The target is the archaeal protein translation factor SUI1 homolog.

Target sequence: MAEDLFGLPGETDVFEEIAKSEQKIKVTTATRRYGKKITVVQGFDKHVDVKGVCKQLKQELACGGTVKGDTIELQGDHQKKIKPILVRLGFSESAITD

Starting nanobody (VHH), numbered sequentially along the chain: ELQLVESGGGLVQAGGSLTVSCAASGDISIYDLLGWSRQAPGKERELVAEIAKNFRIRYADTVKGRFTISRDNAKNTLYLQMNSLKPEDTAMYYCAAARRVPGGVEVHWGQGTQVTVSG

All structures and outcomes described here are computed predictions rather than measurements.

The first variant combines D32W in the binder's CDR1 with N54F in CDR2, and predicted binding worsens sharply. In the starting design, binder D32 rests against target F15, while binder N54 forms a backbone-to-backbone hydrogen bond with target L89 and lies against G90 and F91. With both replacements, the nanobody can no longer be placed reliably on the target. Two large aromatic rings may crowd sites that held small polar side chains, but their effects cannot be separated. The starting design remains the current lead.

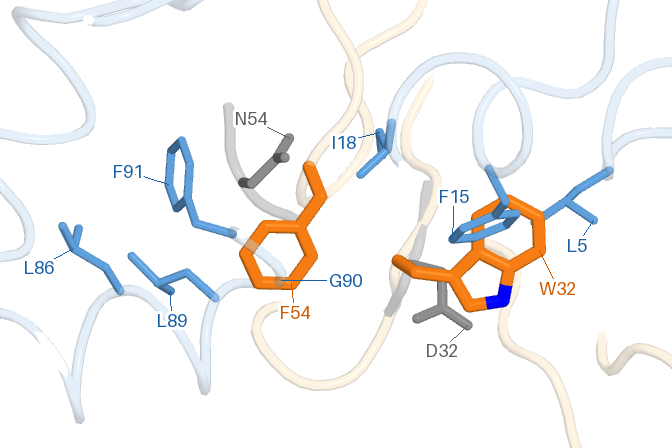
N54F and D32W are laid onto the earlier design's pose near target F15, L89, G90 and F91, with old side chains in gray, new ones in orange and target residues in blue. Dashes in these pictures mark polar contacts in a single prediction; the description keeps to bonds found in a majority of the models.

Against the current lead, A98G in CDR3 is predicted to make a better binder. Binder A98 sits against target F6, whereas glycine, which has no side chain, only grazes target L5 and F6. New contacts appear in CDR2, where binder E50 meets target D4 and binder R56 settles against target E17 and I18. Removing a methyl group may give the loop the room or flexibility to let the rest of the binder seat more closely. A98G is carried forward.

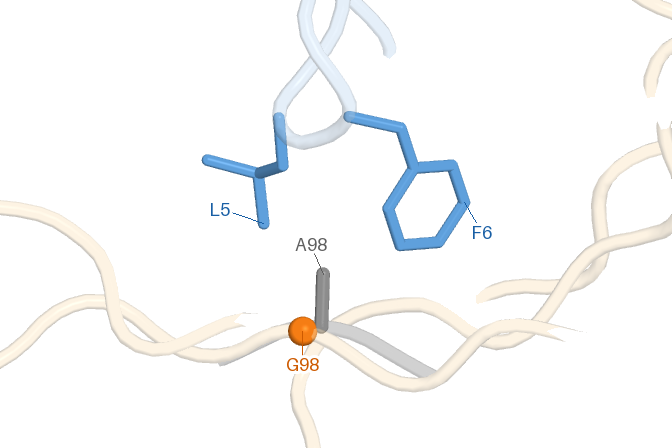
A98G is shown beside target L5 and F6.

Modelled with the target, the N54M variant appears to be a much weaker binder. Binder N54 normally lies along the target's L89–F91 segment, where a helix gives way to a loop, and the methionine variant has no dependable binding geometry. Because the hydrogen bond to target L89 uses backbone atoms, methionine could in principle keep it. The result suggests that the short, polar asparagine side chain matters too, perhaps by fitting a tight space or shaping the CDR2 turn. N54 stays.

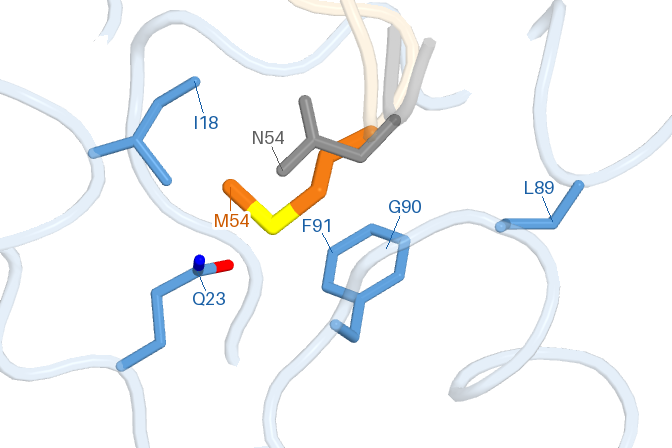
N54M is shown with target I18, Q23, L89, G90 and F91.

If F55P in CDR2 and V107W in CDR3 are introduced together, the prediction is a severe loss of binding. In the current lead, binder F55 lies against target G52, V53, Q56 and L89, and its backbone hydrogen-bonds to that of target D49. Binder V107 touches target F6. The variant's placement is too uncertain to show what replaces these contacts. Proline lacks both an aromatic ring and a backbone NH, and tryptophan may be too large beside target F6, so either could be responsible. Neither is kept.

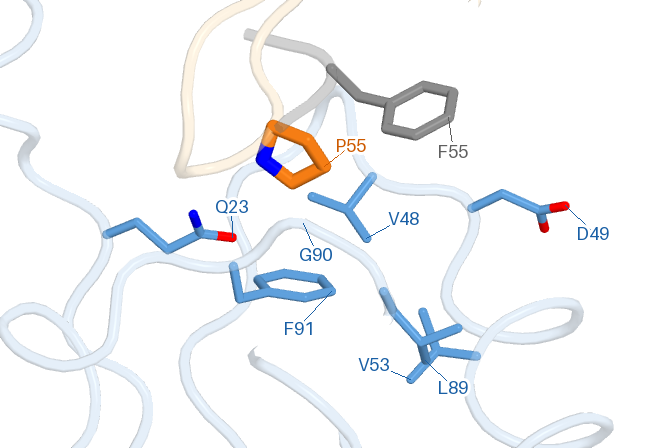
F55P is shown near target V48, D49, V53 and L89.

Once D32L and G35S are made in CDR1, the modelled interaction is weakened. Leucine at binder position 32 touches target F15, as aspartate does, and serine at 35 makes fuller contact with target F6 than glycine. Elsewhere, binder E50 loses its contact with target D4 and comes near the like-charged target E11, and binder R56 no longer rests against target E17. Leucine beside phenylalanine looks chemically reasonable, and the contacts do not reveal which replacement does the harm. Both are dropped.

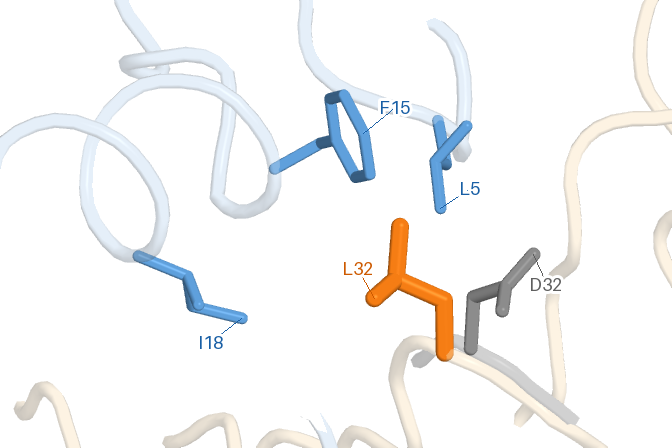
D32L is shown with target L5, F15 and I18.

The next replacement is R100E in CDR3, and predicted binding holds about level. Binder R100 leans on target L5 and forms a salt bridge with target D13. Glutamate gives up the salt bridge and only brushes L5. Since even a charge reversal makes little difference, this ion pair probably contributes little, as is common for salt bridges exposed to water. The current lead keeps R100.

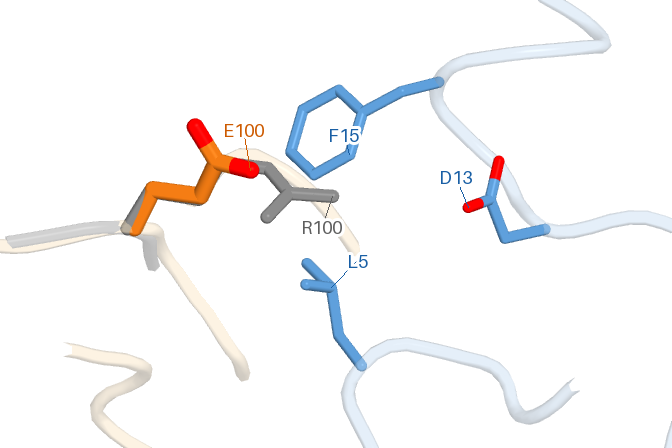
R100E is shown with target L5, D13 and F15.

Compared with the current lead, G35K in CDR1 with V105Q in CDR3 is predicted to leave binding essentially unchanged. Where binder G35 scarcely reaches target F6, lysine lies against it and forms salt bridges with target D4 and E11. Glutamine at 105 keeps valine's contact with target L5 and adds a hydrogen bond to its backbone. However, binder L33, E50 and R56 lose close contacts with target L5, D4 and E17, respectively. The gains and losses may cancel, and neither replacement is adopted.

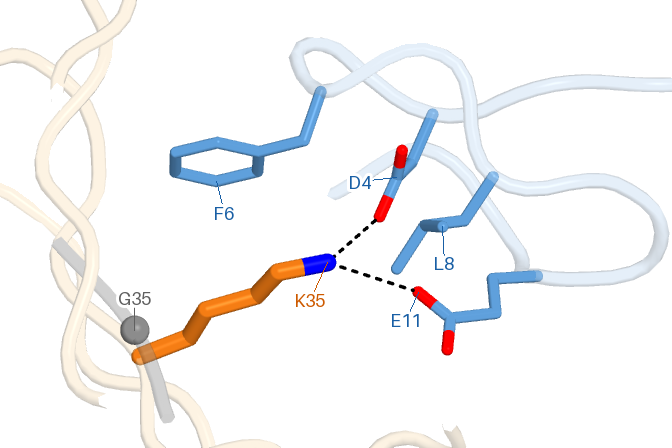
G35K is shown among target D4, F6, L8 and E11.

The variant carrying A97W and V107F, both in CDR3, is modelled as a far weaker binder. Binder A97 makes only glancing contact with target F6, and binder V107 rests against the same ring. With both enlarged, no trustworthy arrangement of the complex emerges. The space around target F6 may be too tight for two more aromatic rings, or the loop itself may be distorted, and the loss cannot be assigned to one replacement. The current lead stands.

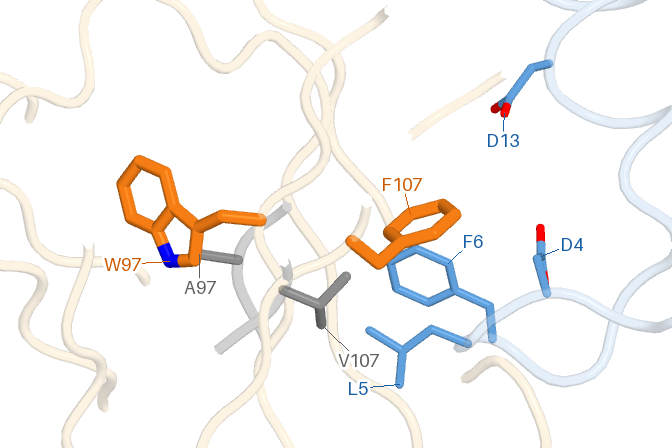
V107F and A97W are shown near target D4, L5, F6 and D13.

If N54T and F55R are made in CDR2, binding is expected to suffer greatly. The original pair makes backbone hydrogen bonds to target L89 and D49, with binder F55 covering the patch around target G52 and V53. The variant's position on the target is too doubtful for new contacts to be read. Arginine would bring a charge to a largely nonpolar patch, and branched threonine may not suit the turn, though neither is tested alone. Both are discarded.

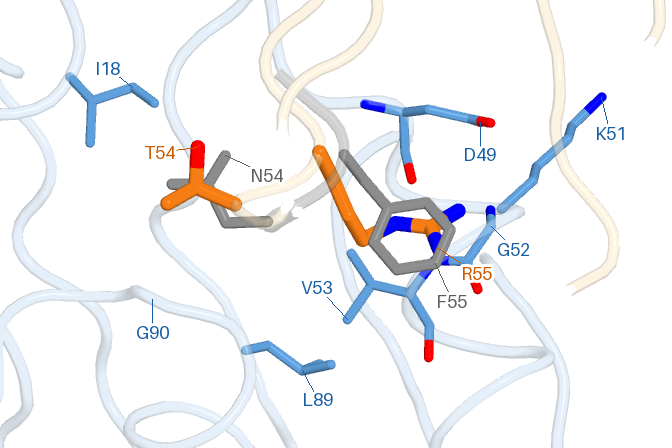
F55R and N54T are laid onto the earlier design's pose near target D49, G52, V53, L89 and G90.

Once G98L is made in CDR3, the predicted interaction weakens. Leucine reaches target F6 and F15, where glycine only skims L5 and F6. Binder A52 gains a contact with target I18 and binder V105 with target E11, but two contacts that arrived with glycine disappear: binder E50 with target D4, and binder R56 with target I18. Filling this space seems to shift how the binder sits, at a cost the added nonpolar contact does not repay. G98 is retained.

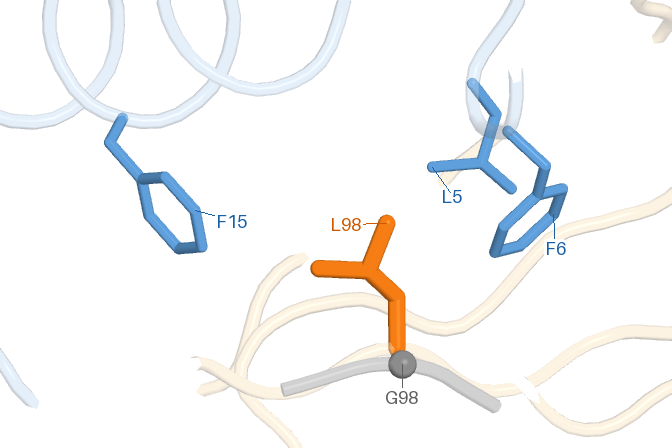
G98L is shown beside target L5, F6 and F15.

With G98I at the same position, predicted binding worsens. Unlike glycine, isoleucine presses against target L5, F6 and F15 together. Other binder residues gain contacts with those three, while binder L33 loses target L5 and binder E50 loses target D4. Alanine, leucine and isoleucine all fare worse than glycine, which suggests that this position benefits from having no side chain, or from glycine's backbone freedom. The current lead is unchanged.

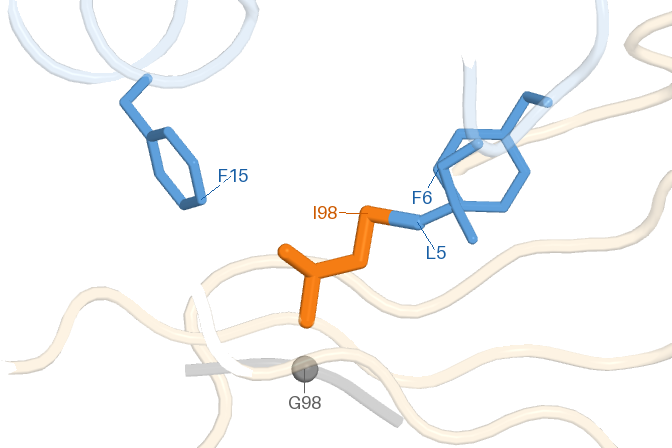
G98I is shown beside target L5, F6 and F15.

Against the current lead, V105N in CDR3 is predicted to give a stronger binder. Asparagine lies against target L5 just as valine does. Binder framework residue W109 gains a contact with target L8, binder E50 trades its closeness to target D4 for the equally acidic E11, and binder R56 loses a contact with target E17. A polar side chain may suit a partly exposed position along the target's N-terminal loop, but the contacts do not clearly explain the gain. V105N joins A98G in the current lead.

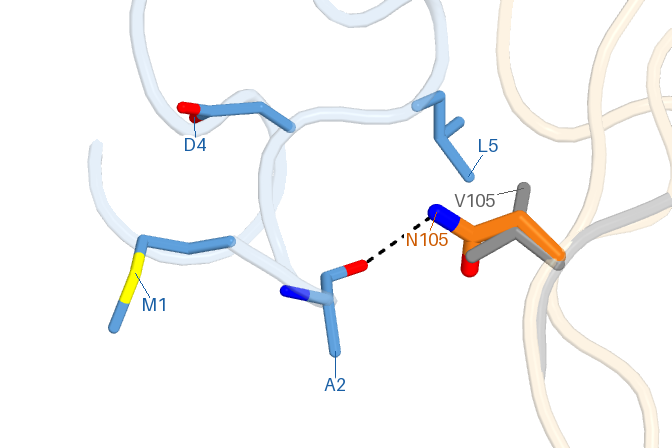
V105N is shown with target M1, A2, D4 and L5.

In complex with the target, the V107T variant is computed to bind about as well as the current lead. This CDR3 replacement exchanges valine's contact with target F6 for a hydrogen bond to the backbone of target L5. Threonine has nearly the shape of valine, with a hydroxyl in place of one methyl group, and the trade appears to be roughly even. This variant is not carried forward.

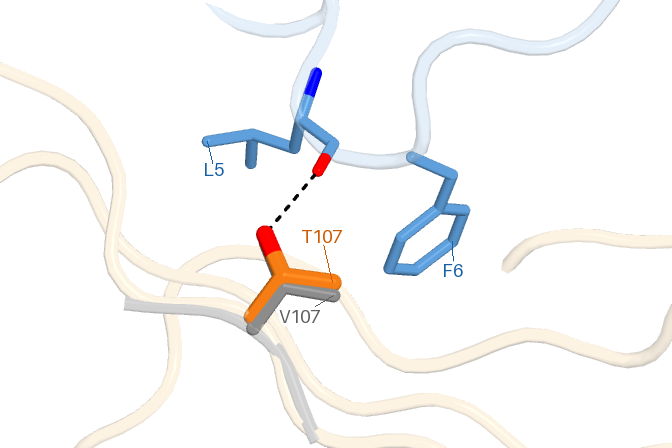
V107T is shown next to target L5 and F6.

If R56Y in CDR2 is introduced together with V107T, predicted binding improves. Binder R56 forms a salt bridge with target D45 and touches H47. Tyrosine gives up the charge pairing but spreads across target V14, E17, I18, D45 and H47, and hydrogen-bonds to H47. Binder T107 bonds to the backbone of target L5 and this time also contacts F6. Nearby, binder L33 reaches target F15, and binder R58 gains contact with target V14 and a hydrogen bond to the backbone of target T12.

Since V107T alone changes little, the gain probably comes from tyrosine, whose ring spans a target helix and the neighbouring loop, although the two replacements may cooperate. Both enter the current lead.

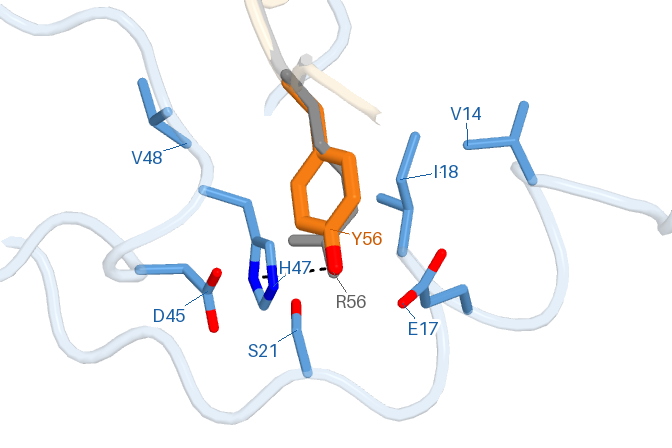
R56Y is shown among target V14, E17, I18, D45 and H47.

Once K53A is made in CDR2, the modelled interaction is largely preserved. Binder K53 lies against target L89, which alanine hardly reaches, and binder F55 also loses its contact with that leucine. Neither the lysine's charge nor these particular contacts with target L89 seem essential. With no clear gain, the current lead keeps K53.

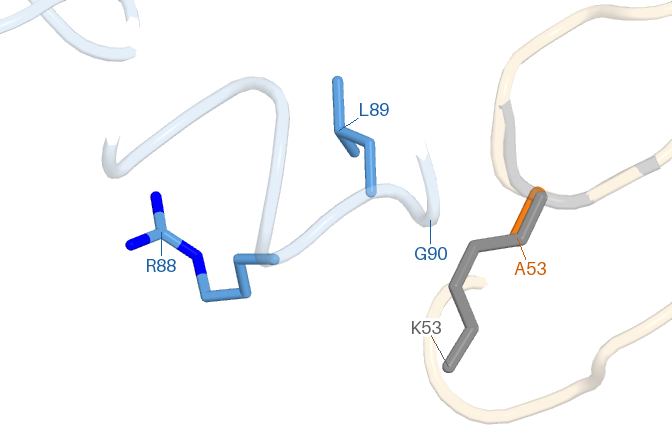
K53A is shown beside target R88, L89 and G90.

The next variant carries K53W, and predicted binding falls steeply. In place of lysine's contact with target L89, tryptophan meets target F15, I18 and G90. At the same time, binder N54 loses its backbone hydrogen bond to target L89, and binder F55 loses contact with target Q56. Because alanine is tolerated here, the likely problem is added bulk, which may push the neighbouring CDR2 residues out of position. The replacement is rejected.

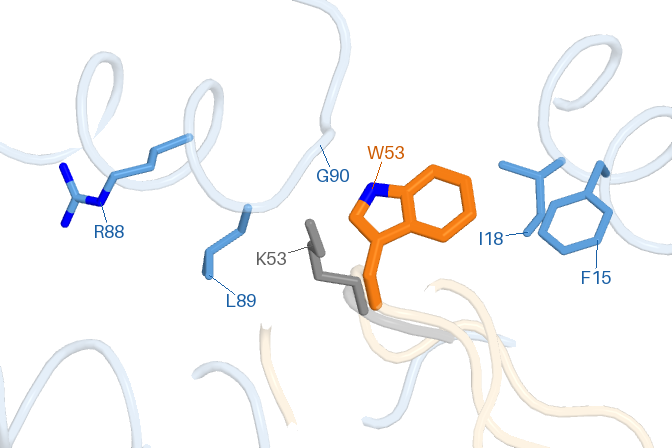
K53W is shown with target F15, I18, R88, L89 and G90.

Relative to the current lead, R99V in CDR3 is predicted to leave binding much the same. Arginine and valine both make only marginal contact with target L5, so their very different chemistry probably has little to act on. Binder E50 moves away from the like charge of target E11, and binder W109 loses its contact with target L8, with no evident net effect. R99 stays.

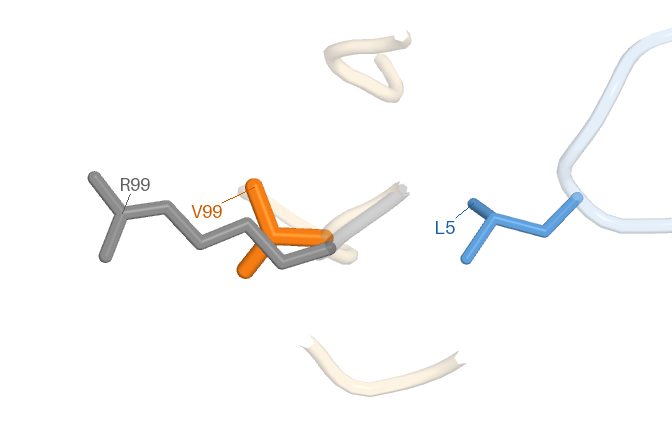
R99V is shown near target L5.

The variant pairing F55L and R58F in CDR2 is modelled as a much poorer binder. Leucine at 55 keeps the backbone hydrogen bond to target D49 and the contacts with G52 and V53, but falls short of target Q56 and L89. Phenylalanine at 58 lies against target T12, V14 and E17, yet cannot make arginine's hydrogen bonds to T12 or its salt bridge with E17. Binder Y56 also shifts from target V14 and E17 toward S21 and V48. Reduced nonpolar coverage and lost polar bonds could each contribute, and neither replacement is kept.

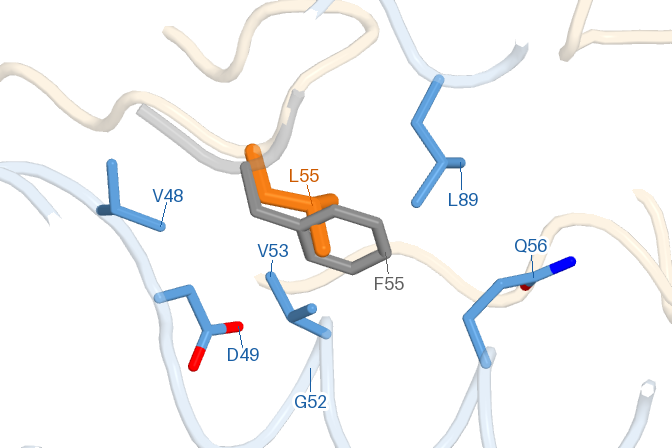
F55L is shown with target D49, G52, V53, Q56 and L89.

The best design overall carries R56Y, A98G, V105N and V107T. It is predicted to bind far better than the starting nanobody, and its interface is modelled with confidence.

Final sequence: ELQLVESGGGLVQAGGSLTVSCAASGDISIYDLLGWSRQAPGKERELVAEIAKNFYIRYADTVKGRFTISRDNAKNTLYLQMNSLKPEDTAMYYCAAGRRVPGGNETHWGQGTQVTVSG

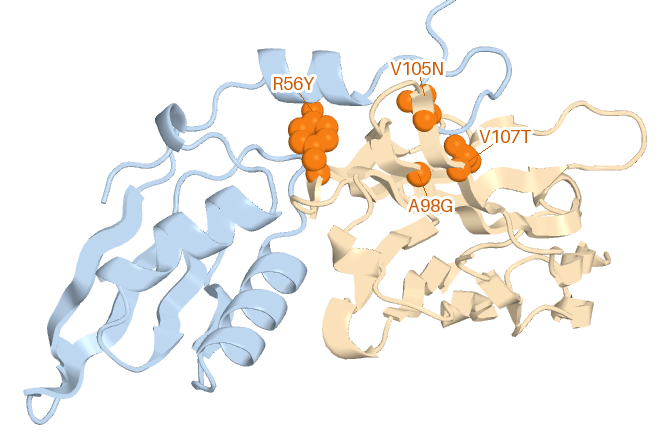
The whole final complex is shown with the target in pale blue, the binder in pale orange and the side chains that differ from the start as orange spheres.

The predictions favor a binder anchored by CDR2, with backbone hydrogen bonds from binder N54, F55 and I57 to target L89, D49 and H47, respectively. They favor keeping asparagine at 54, phenylalanine at 55 over target G52 and V53, and arginine at 58 against target T12 and E17, although the evidence for 55 and 58 comes only from paired replacements. At binder position 56 they prefer tyrosine, which links the target's V14–I18 helix to H47.

Along the target's N-terminal loop, around L5 and F6, the predictions favor compact CDR3 residues: glycine at 98, asparagine at 105, and threonine or valine at 107. Binder L33, A96 and W109 supply nonpolar contact around target F6. Alanine at 53, valine at 99 and glutamate at 100 are each tolerated in the binder without a predicted gain. The changes to avoid are added bulk at 53, 54 or 98, large aromatics at 97 and 107 together, and any that disturb the CDR2 backbone bonds, even when the new side chain makes more contacts of its own.